Engineer: The target is a DUF3768 domain-containing protein from Hyphomicrobiales: MKHENTKVIKLNDAFRTSMVGGSYVLTSGIAALSPADLGAVMHKVRTFDAFTEDDDTEGEHECGSFEHNGVQIVWKIDYYDRQIEWHADPEDPETSRVLTIMLASEY

The starting nanobody, numbered sequentially like the target, is: QVQLVESGGGLVQAGGSLRLSCAASGFPSPIIMIYWYRQAPGKEREWVAAIMLSKSPIEYADSVKGRFTISRDNAKNTVYLQMNSLKPEDTAVYYCYVFDGGSYWGQGTQVTVSA

A model of the two together, with the target as the first chain:
């Protein structure tokens, strides 16, 4: 049974949908998309609601995947200290969230 | 105010070199990734290179590998693009880009490579 933490879910959803309050990384495969495809991918990340146990194993809305133009895209939230050097507690107010968007082949 | 300012563009003969700079200011937190893009006349904007805060990994588009080098000075919050062995097809407006709570583009700097 997956752990569910309503506070972490709310923090992760707010960050992903607003694109505010953390940092974002596009891998080379995503950065190389055309402007139209990149915009569409970003929109799908912001509006994502299709969480599954296979992708979001902890049930905290920290990872998801979707298909865009026949290509599988993955997004993932990681939690770091302020220096972006070491993993941190997702509930700590000092935690820096980093959302990475990548091709599944880059995961 | 968040601001990205590119500089260092100009006219150069094929085979020559240019060094572009991108100065970033006004960001509330460390910028994890900075990207260079370019847009040639009549073409869509395309990705060129990217560099992380840790200065690794560094990524390049296939068309520029071995010719372009990206670097950054975290103390100055500035990213550089050293462009060597320039070709006419490198002619474009070069933009730095930050994706951090939104898309932030610089105004661009023109690079023109004559045959």
């Amino acid at each position: 049974m997956k752990h569910e933490n309503t506070k972490v879910i709310k923090l992760n959803d707010a960050f992903r949908t607003s694109m505010v309050g953390g940092s974002y990384v596009l891998t080379s495969g995503i950065a190389a998309l055309s402007p139209a495809d990149l915009g569409a991918v970003m929109h799908k990340v912001r509006t994502f609601d299709a969480f599954t146990e296979d992708d979001d194993t902890e049930g905290e809305h920290e990872c998801g995947s979707f298909e865009h133009n026949g290509v599988q895209i993955v997004w993932k939230i990681d939690y770091y200290d302020r220096q972006i050097e070491w993993h941190a507690d997702p509930e700590d107010p000092e935690t820096s969230r980093v959302l990475t968007i990548m091709l599944a082949s880059e995961y | 105010q968040v601001q990205l300012v590119e500089s260092g563009g100009g006219l150069v003969q094929a085979g020559g070199s240019l060094r572009l700079s991108c100065a970033a200011s006004g960001f509330p937190s460390p910028i994890i990734m900075i990207y260079w893009y370019r847009q040639a006349p009549g073409k869509e904007r395309e990705w060129v290179a990217a560099i992380m805060l840790s200065k690794s990994p560094i990524e390049y588009a296939d068309s520029v590998k071995g010719r372009f080098t990206i670097s950054r000075d975290n103390a100055k919050n500035t990213v550089y693009l050293q462009m060597n062995s320039l070709k006419p097809e490198d002619t474009a407006v070069y933009y730095c880009y930050v994706f951090d709570g939104g898309s932030y583009w610089g105004q661009g700097t023109q690079v023109t490579v004559s045959a």

Analyst: None of these binders has been made or tested; structures and outcomes alike are computed.

Engineer: Real talk, is Y35L/F99Y bad news for the starting binder?

Analyst: Yes, predicted binding suffers badly. Binder Y35 hydrogen-bonds to the backbone of target L26 and rests against L26 and A31, while binder F99 nestles among target M19, Y24, L26 and M42. Leucine cannot make that bond, and tyrosine adds a hydroxyl to a greasy patch. Either could matter, but the variant has no reliable pose to inspect.

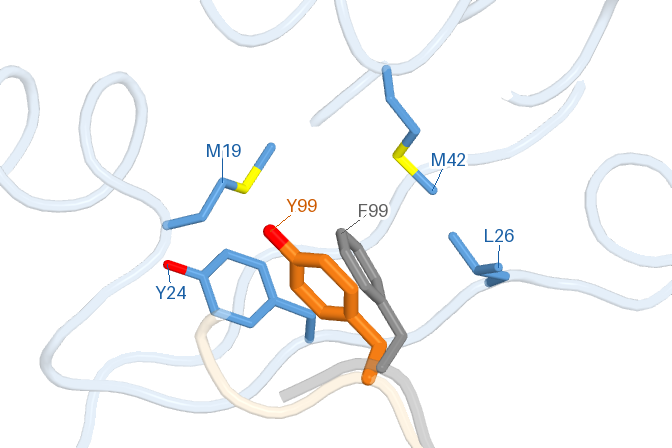
F99Y overlaid on the earlier pose near target M19, Y24, L26 and M42, with the old side chain gray, the new orange and the target blue. Dashes in these pictures mark polar contacts in a single prediction; the discussion ignores those that don't recur across predictions.

Engineer: Is P30I/Y35R/E59P predicted to be the better binder?

Analyst: No, predicted far worse, again without a credible pose. In the reference, our best design so far, P30 grazes target S23 and E59 lies against target S28. Arginine at 35 may bring an unwelcome charge beside target L26, though either proline swap could also disturb the binder's backbone.

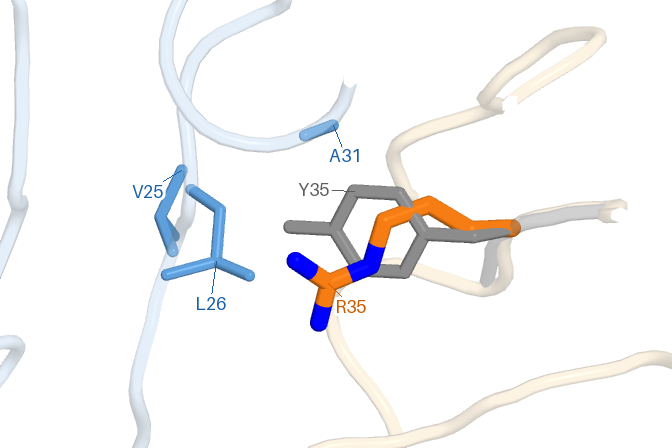
Y35R overlaid on the earlier pose, with target V25, L26 and A31.

Engineer: Suppose I say M33R/D100N/S103G would impair recognition. True?

Analyst: True, the prediction is worse. Binder position 33 trades packing on target V25 for a hydrogen bond to the L26 backbone. Binder N100 remains marginal, and 103 has no steady contact either way. Elsewhere, binder M52 picks up target V25 and E59 bonds to target S28, but F99 loses target M19. The gains apparently fall short.

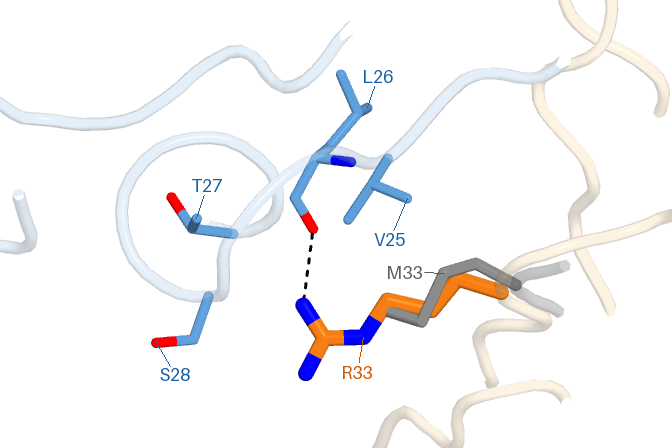
M33R beside target V25, L26, T27 and S28.

Engineer: Is I32T/G101D bad news?

Analyst: Yes, predicted binding drops. Binder I32 sits against target S23, V25, I84 and V98, a mostly hydrophobic cluster; the smaller, polar threonine offers just a hydrogen bond to S23. Position 101 loses its backbone bond to target M19, and binder E44 leaves target P35. The lost packing is a plausible cause, but it isn't isolated.

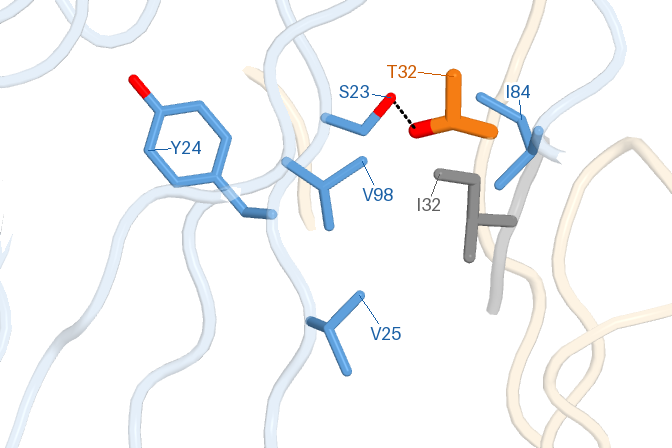
I32T among target S23, Y24, V25, I84 and V98.

Engineer: Does Y35F/Y97W/F99G come out as the better binder?

Analyst: No, predicted much worse, with no dependable pose. The binder gives up the hydroxyl at 35 and the whole side chain at 99, and enlarges 97, which only brushed target L26. All three border that leucine, so the fit around it may be spoiled.

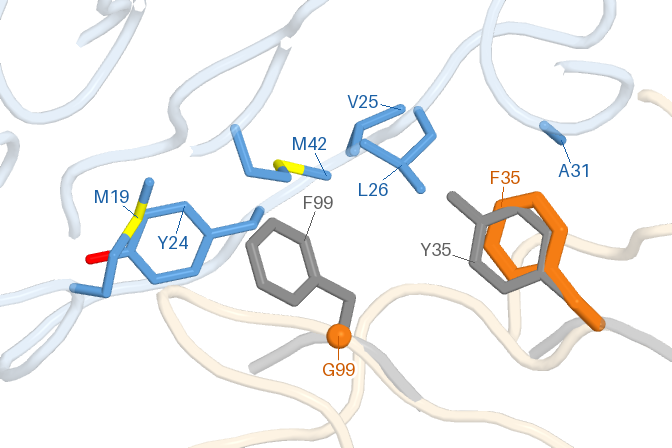
F99G and Y35F overlaid on the earlier pose, with target M19, Y24, V25, L26, A31 and M42.

Engineer: F99Y/G101V would impair recognition. True?

Analyst: True, it is predicted to be worse, and its pose is uncertain. The added hydroxyl may suit the hydrophobic patch poorly, or branched valine may hinder the backbone bond from binder 101 to target M19. The starting design remains the reference.

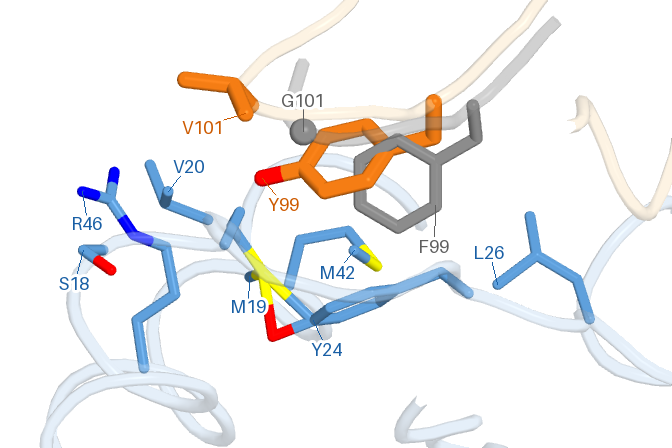
F99Y and G101V near target M19, V20, Y24, L26 and M42.

Engineer: Real talk, is S29R/M33Q/F99P bad news?

Analyst: No, good news: predicted binding rises, making this the reference. Where serine skimmed target S23, binder R29 reaches G21 and G22 and bonds to the G21 backbone. Binder Q33 loosens its hold on target V25, and P99 keeps only target Y24 and L26, but D100 gains a bond to the Y24 backbone. New bonds along this stretch may outweigh the reduced packing.

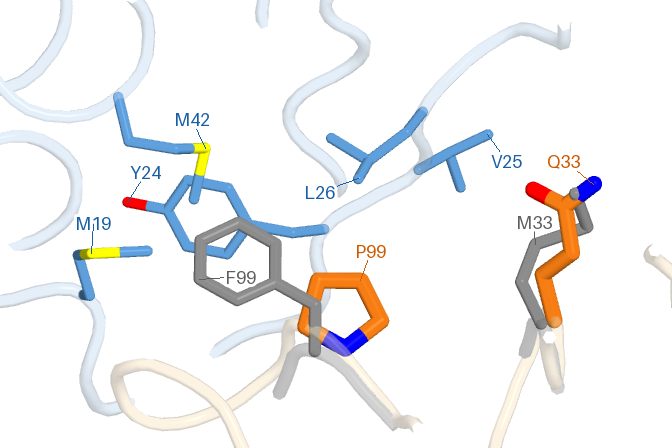
F99P and M33Q with target M19, Y24, V25, L26 and M42.

Engineer: Is E59R/D100P expected to bind better?

Analyst: No, far worse, and no convincing pose emerges. Binder D100 hydrogen-bonds to target S23 and the Y24 backbone; proline has neither a polar side chain nor a backbone NH to offer. The charge reversal at binder 59, next to target S28, could contribute too.

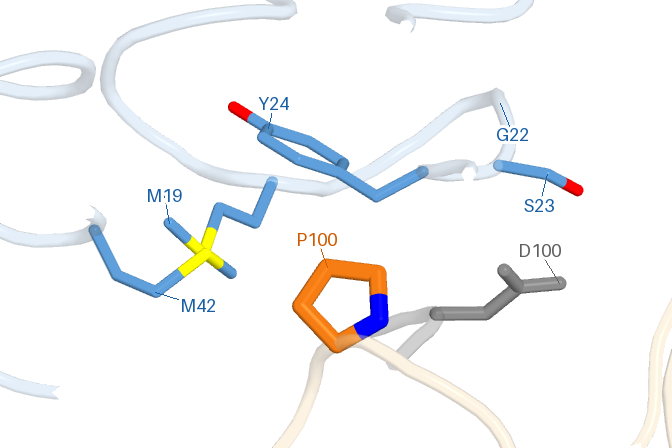
D100P near target M19, G22, S23, Y24 and M42.

Engineer: Y35W/Y97I/D100S would impair recognition. True?

Analyst: True, severely in the prediction, with no trustworthy pose. Tryptophan at binder 35 may crowd target L26, isoleucine replaces the ring at 97, and serine at 100 may not reproduce aspartate's bond to target S23. Their effects can't be separated.

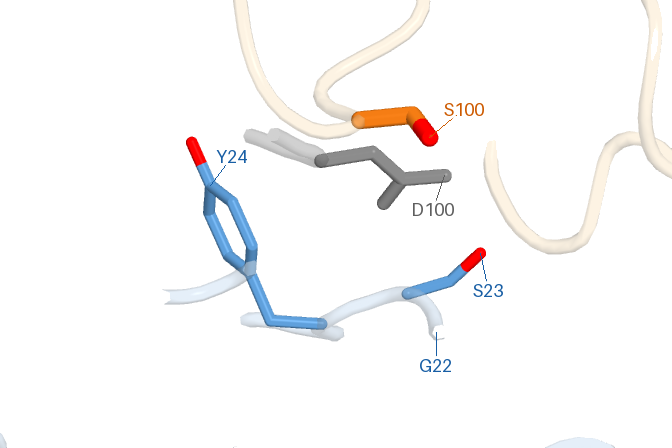
D100S beside target G22, S23 and Y24.

Engineer: Is G101D/S103G bad news for binding?

Analyst: No, predicted binding improves, and both swaps join the reference. Binder 101 keeps its backbone bond to target M19, and 103 still has no steady contact. The gains appear in CDR1: R29 bonds to the backbone of target G22, and P30 settles against target Q83 and I84. That suggests an indirect effect. Both swaps appeared in losing rounds earlier, so context seems to matter.

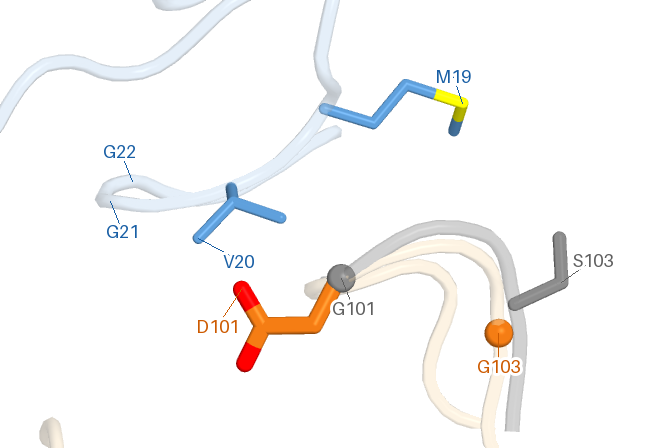
G101D and S103G with target M19, V20, G21 and G22.

Engineer: Is D101E/G102L predicted to be the better binder?

Analyst: No, much worse. Binder E101 leans on target M19 and V20 but loses the backbone bond to M19. L102 gives up glycine's faint touch on that methionine, and binder D100 loses its bond to target S23. Larger side chains may push this CDR3 loop out of alignment.

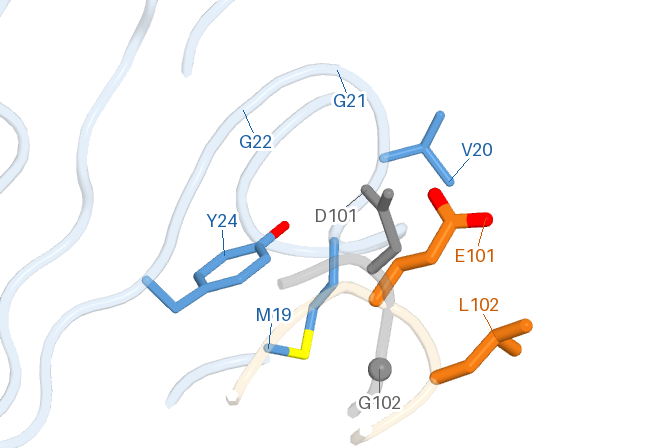
D101E and G102L near target M19, V20, G21, G22 and Y24.

Engineer: Y97I/G102L would impair recognition. True?

Analyst: True, the predicted loss is large. Binder I97 slips off target L26, while L102 finds target M42. Binder Q33 gains target V25 and L26, and R45 gains target P35. Yet the bonds from binder D100 to target S23 and from D101 to target M19 vanish. Both G102L variants lose these, hinting that the loop needs glycine there.

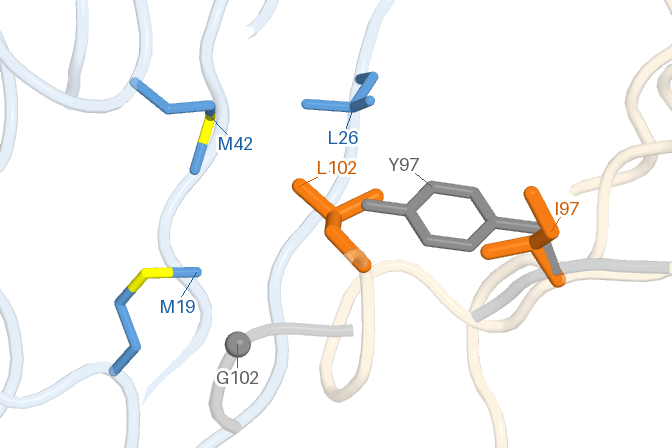
G102L and Y97I, with the old binder overlaid on the new pose, near target M19, L26 and M42.

Engineer: Real talk, is P30Y/I32M/D101Q bad news?

Analyst: Yes, predicted binding falls sharply. Binder Y30 makes only glancing contacts where proline fitted against target Q83 and I84. M32 loses target V25, and R29 loses its bond to target G22. Binder Q101 retains the backbone bond to target M19, so the visible damage is in CDR1.

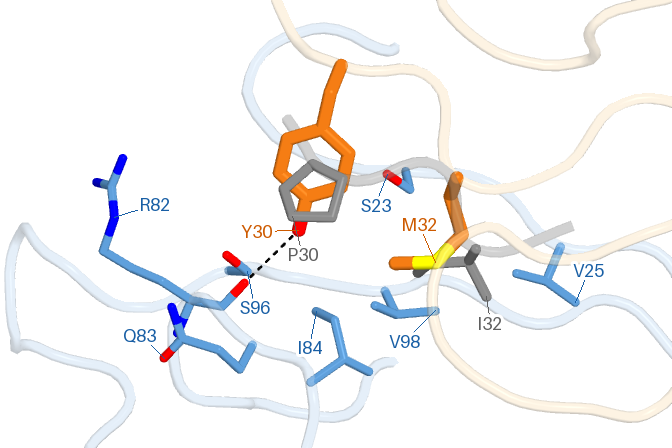
I32M and P30Y with target S23, V25, R82, Q83, I84, S96 and V98.

Engineer: Is P28T/P99I the better binder?

Analyst: Yes, predicted better, so it becomes the reference. Binder 28, previously without steady contact, bonds through its backbone to target R82. I99 keeps target Y24 and L26, adds M42, and pairs backbones with Y24, plausibly using the NH that proline lacks. Binder Q33 bonds to target L26, L53 meets target I84, and D101 bonds to target G22, although R29, E59 and D100 each shed a contact. Neither swap earns sole credit.

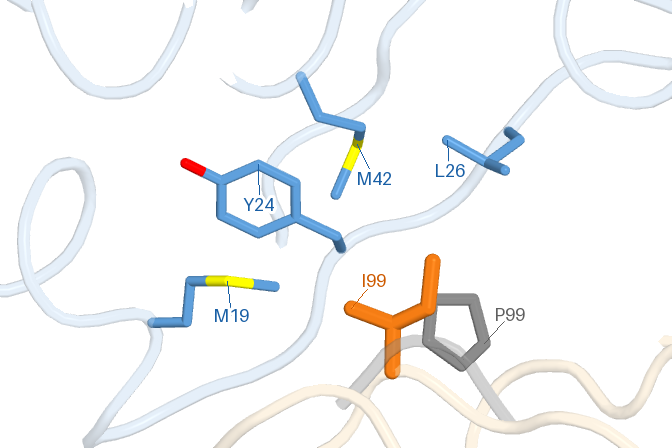
P99I among target M19, Y24, L26 and M42.

Engineer: T28W/Y35M would impair recognition. True?

Analyst: Not true; predicted recognition stays about level, and the reference stands. Binder W28 loses target R82, M35 keeps the packing on target L26 but loses the hydrogen bond and A31, and I99 leaves target M42. The contacts don't explain why this costs so little, but Y35 appears replaceable here.

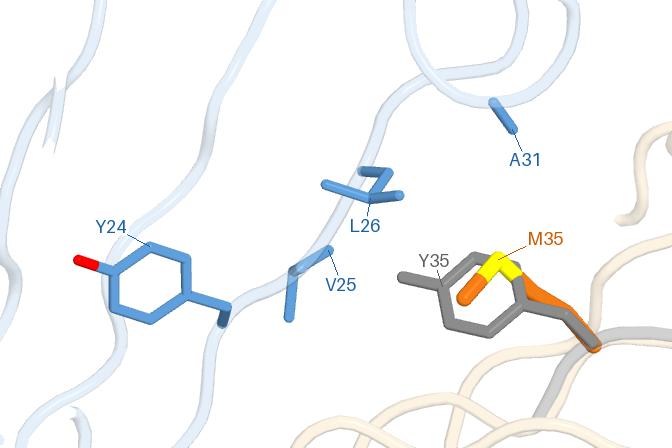
Y35M beside target Y24, V25, L26 and A31.

Engineer: Is D100L/D101K bad news?

Analyst: Yes, predicted binding suffers heavily. Binder L100 touches target S23 but cannot replace the hydrogen bond. K101 merely brushes target M19, whereas aspartate bonded to the backbones of G21 and G22. The backbone pairings of binder I99 with target Y24 and G102 with target M19 go too, suggesting that the aspartates help position the whole loop.

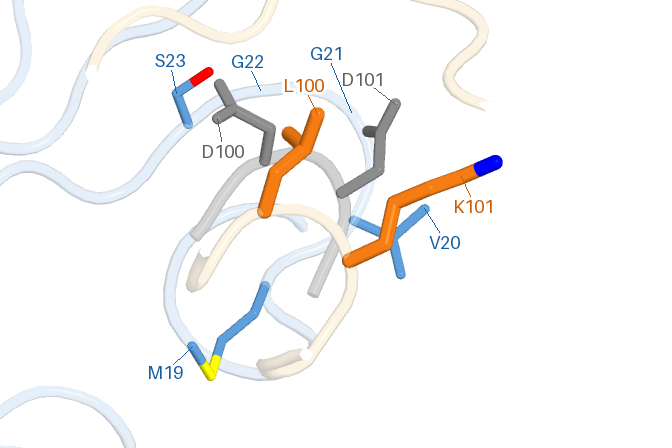
D101K and D100L along target M19, V20, G21, G22 and S23.

Engineer: Is R29P/I99T predicted to bind better?

Analyst: No, far worse. Binder R29 lies against target G21 and R82; proline removes the like-charge pairing with R82 but also most of the contact. T99 still bonds to target Y24 yet loses L26 and M42, and binder L53 leaves target I84. Lost packing probably outweighs any electrostatic relief.

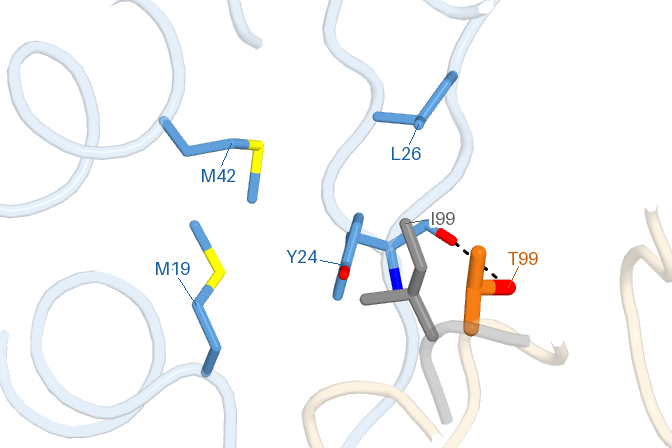
I99T with target M19, Y24, L26 and M42.

Engineer: Which design is best overall?

Analyst: The one carrying P28T/S29R/M33Q/F99I/G101D/S103G, predicted to bind far better than the start, with a confidently modelled interface: QVQLVESGGGLVQAGGSLRLSCAASGFTRPIIQIYWYRQAPGKEREWVAAIMLSKSPIEYADSVKGRFTISRDNAKNTVYLQMNSLKPEDTAVYYCYVIDDGGYWGQGTQVTVSA

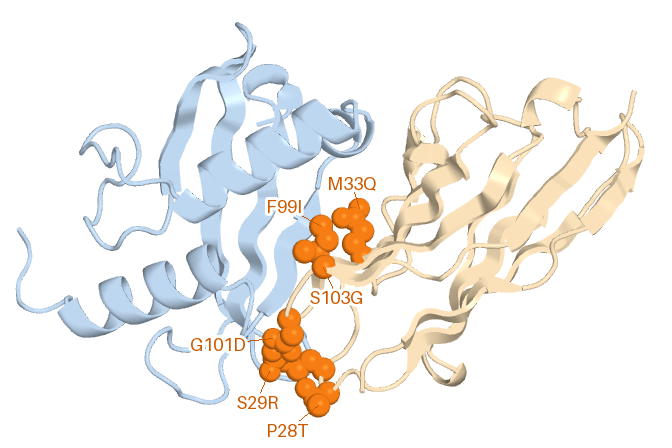
The final complex, target pale blue and binder pale orange, with side chains that differ from the start as orange spheres.

Engineer: So what does this target want from a binder?

Analyst: The predictions favor hydrogen bonds along target M19 to L26, flanked by hydrophobic packing. In the binder's CDR3, that means isoleucine at 99 against target Y24, L26 and M42, short acidic side chains at 100 and 101 for target S23, G21 and G22, and glycine at 102 by target M19.

In CDR1, they favor a long arginine at 29, compact proline at 30 against target Q83 and I84, and isoleucine at 32 against target V25, I84 and V98. Binder Q33 and Y35 bond to the target L26 backbone, though methionine at 35 is tolerated in one pairing. Framework Y37, E44 and W47, never varied, meet the target's helical residues from S28 to P35.

They argue against small polar residues at binder 32 or 99, bulk at 30 or 102, and giving up the two aspartates. Since every round combines swaps, these preferences are inferences.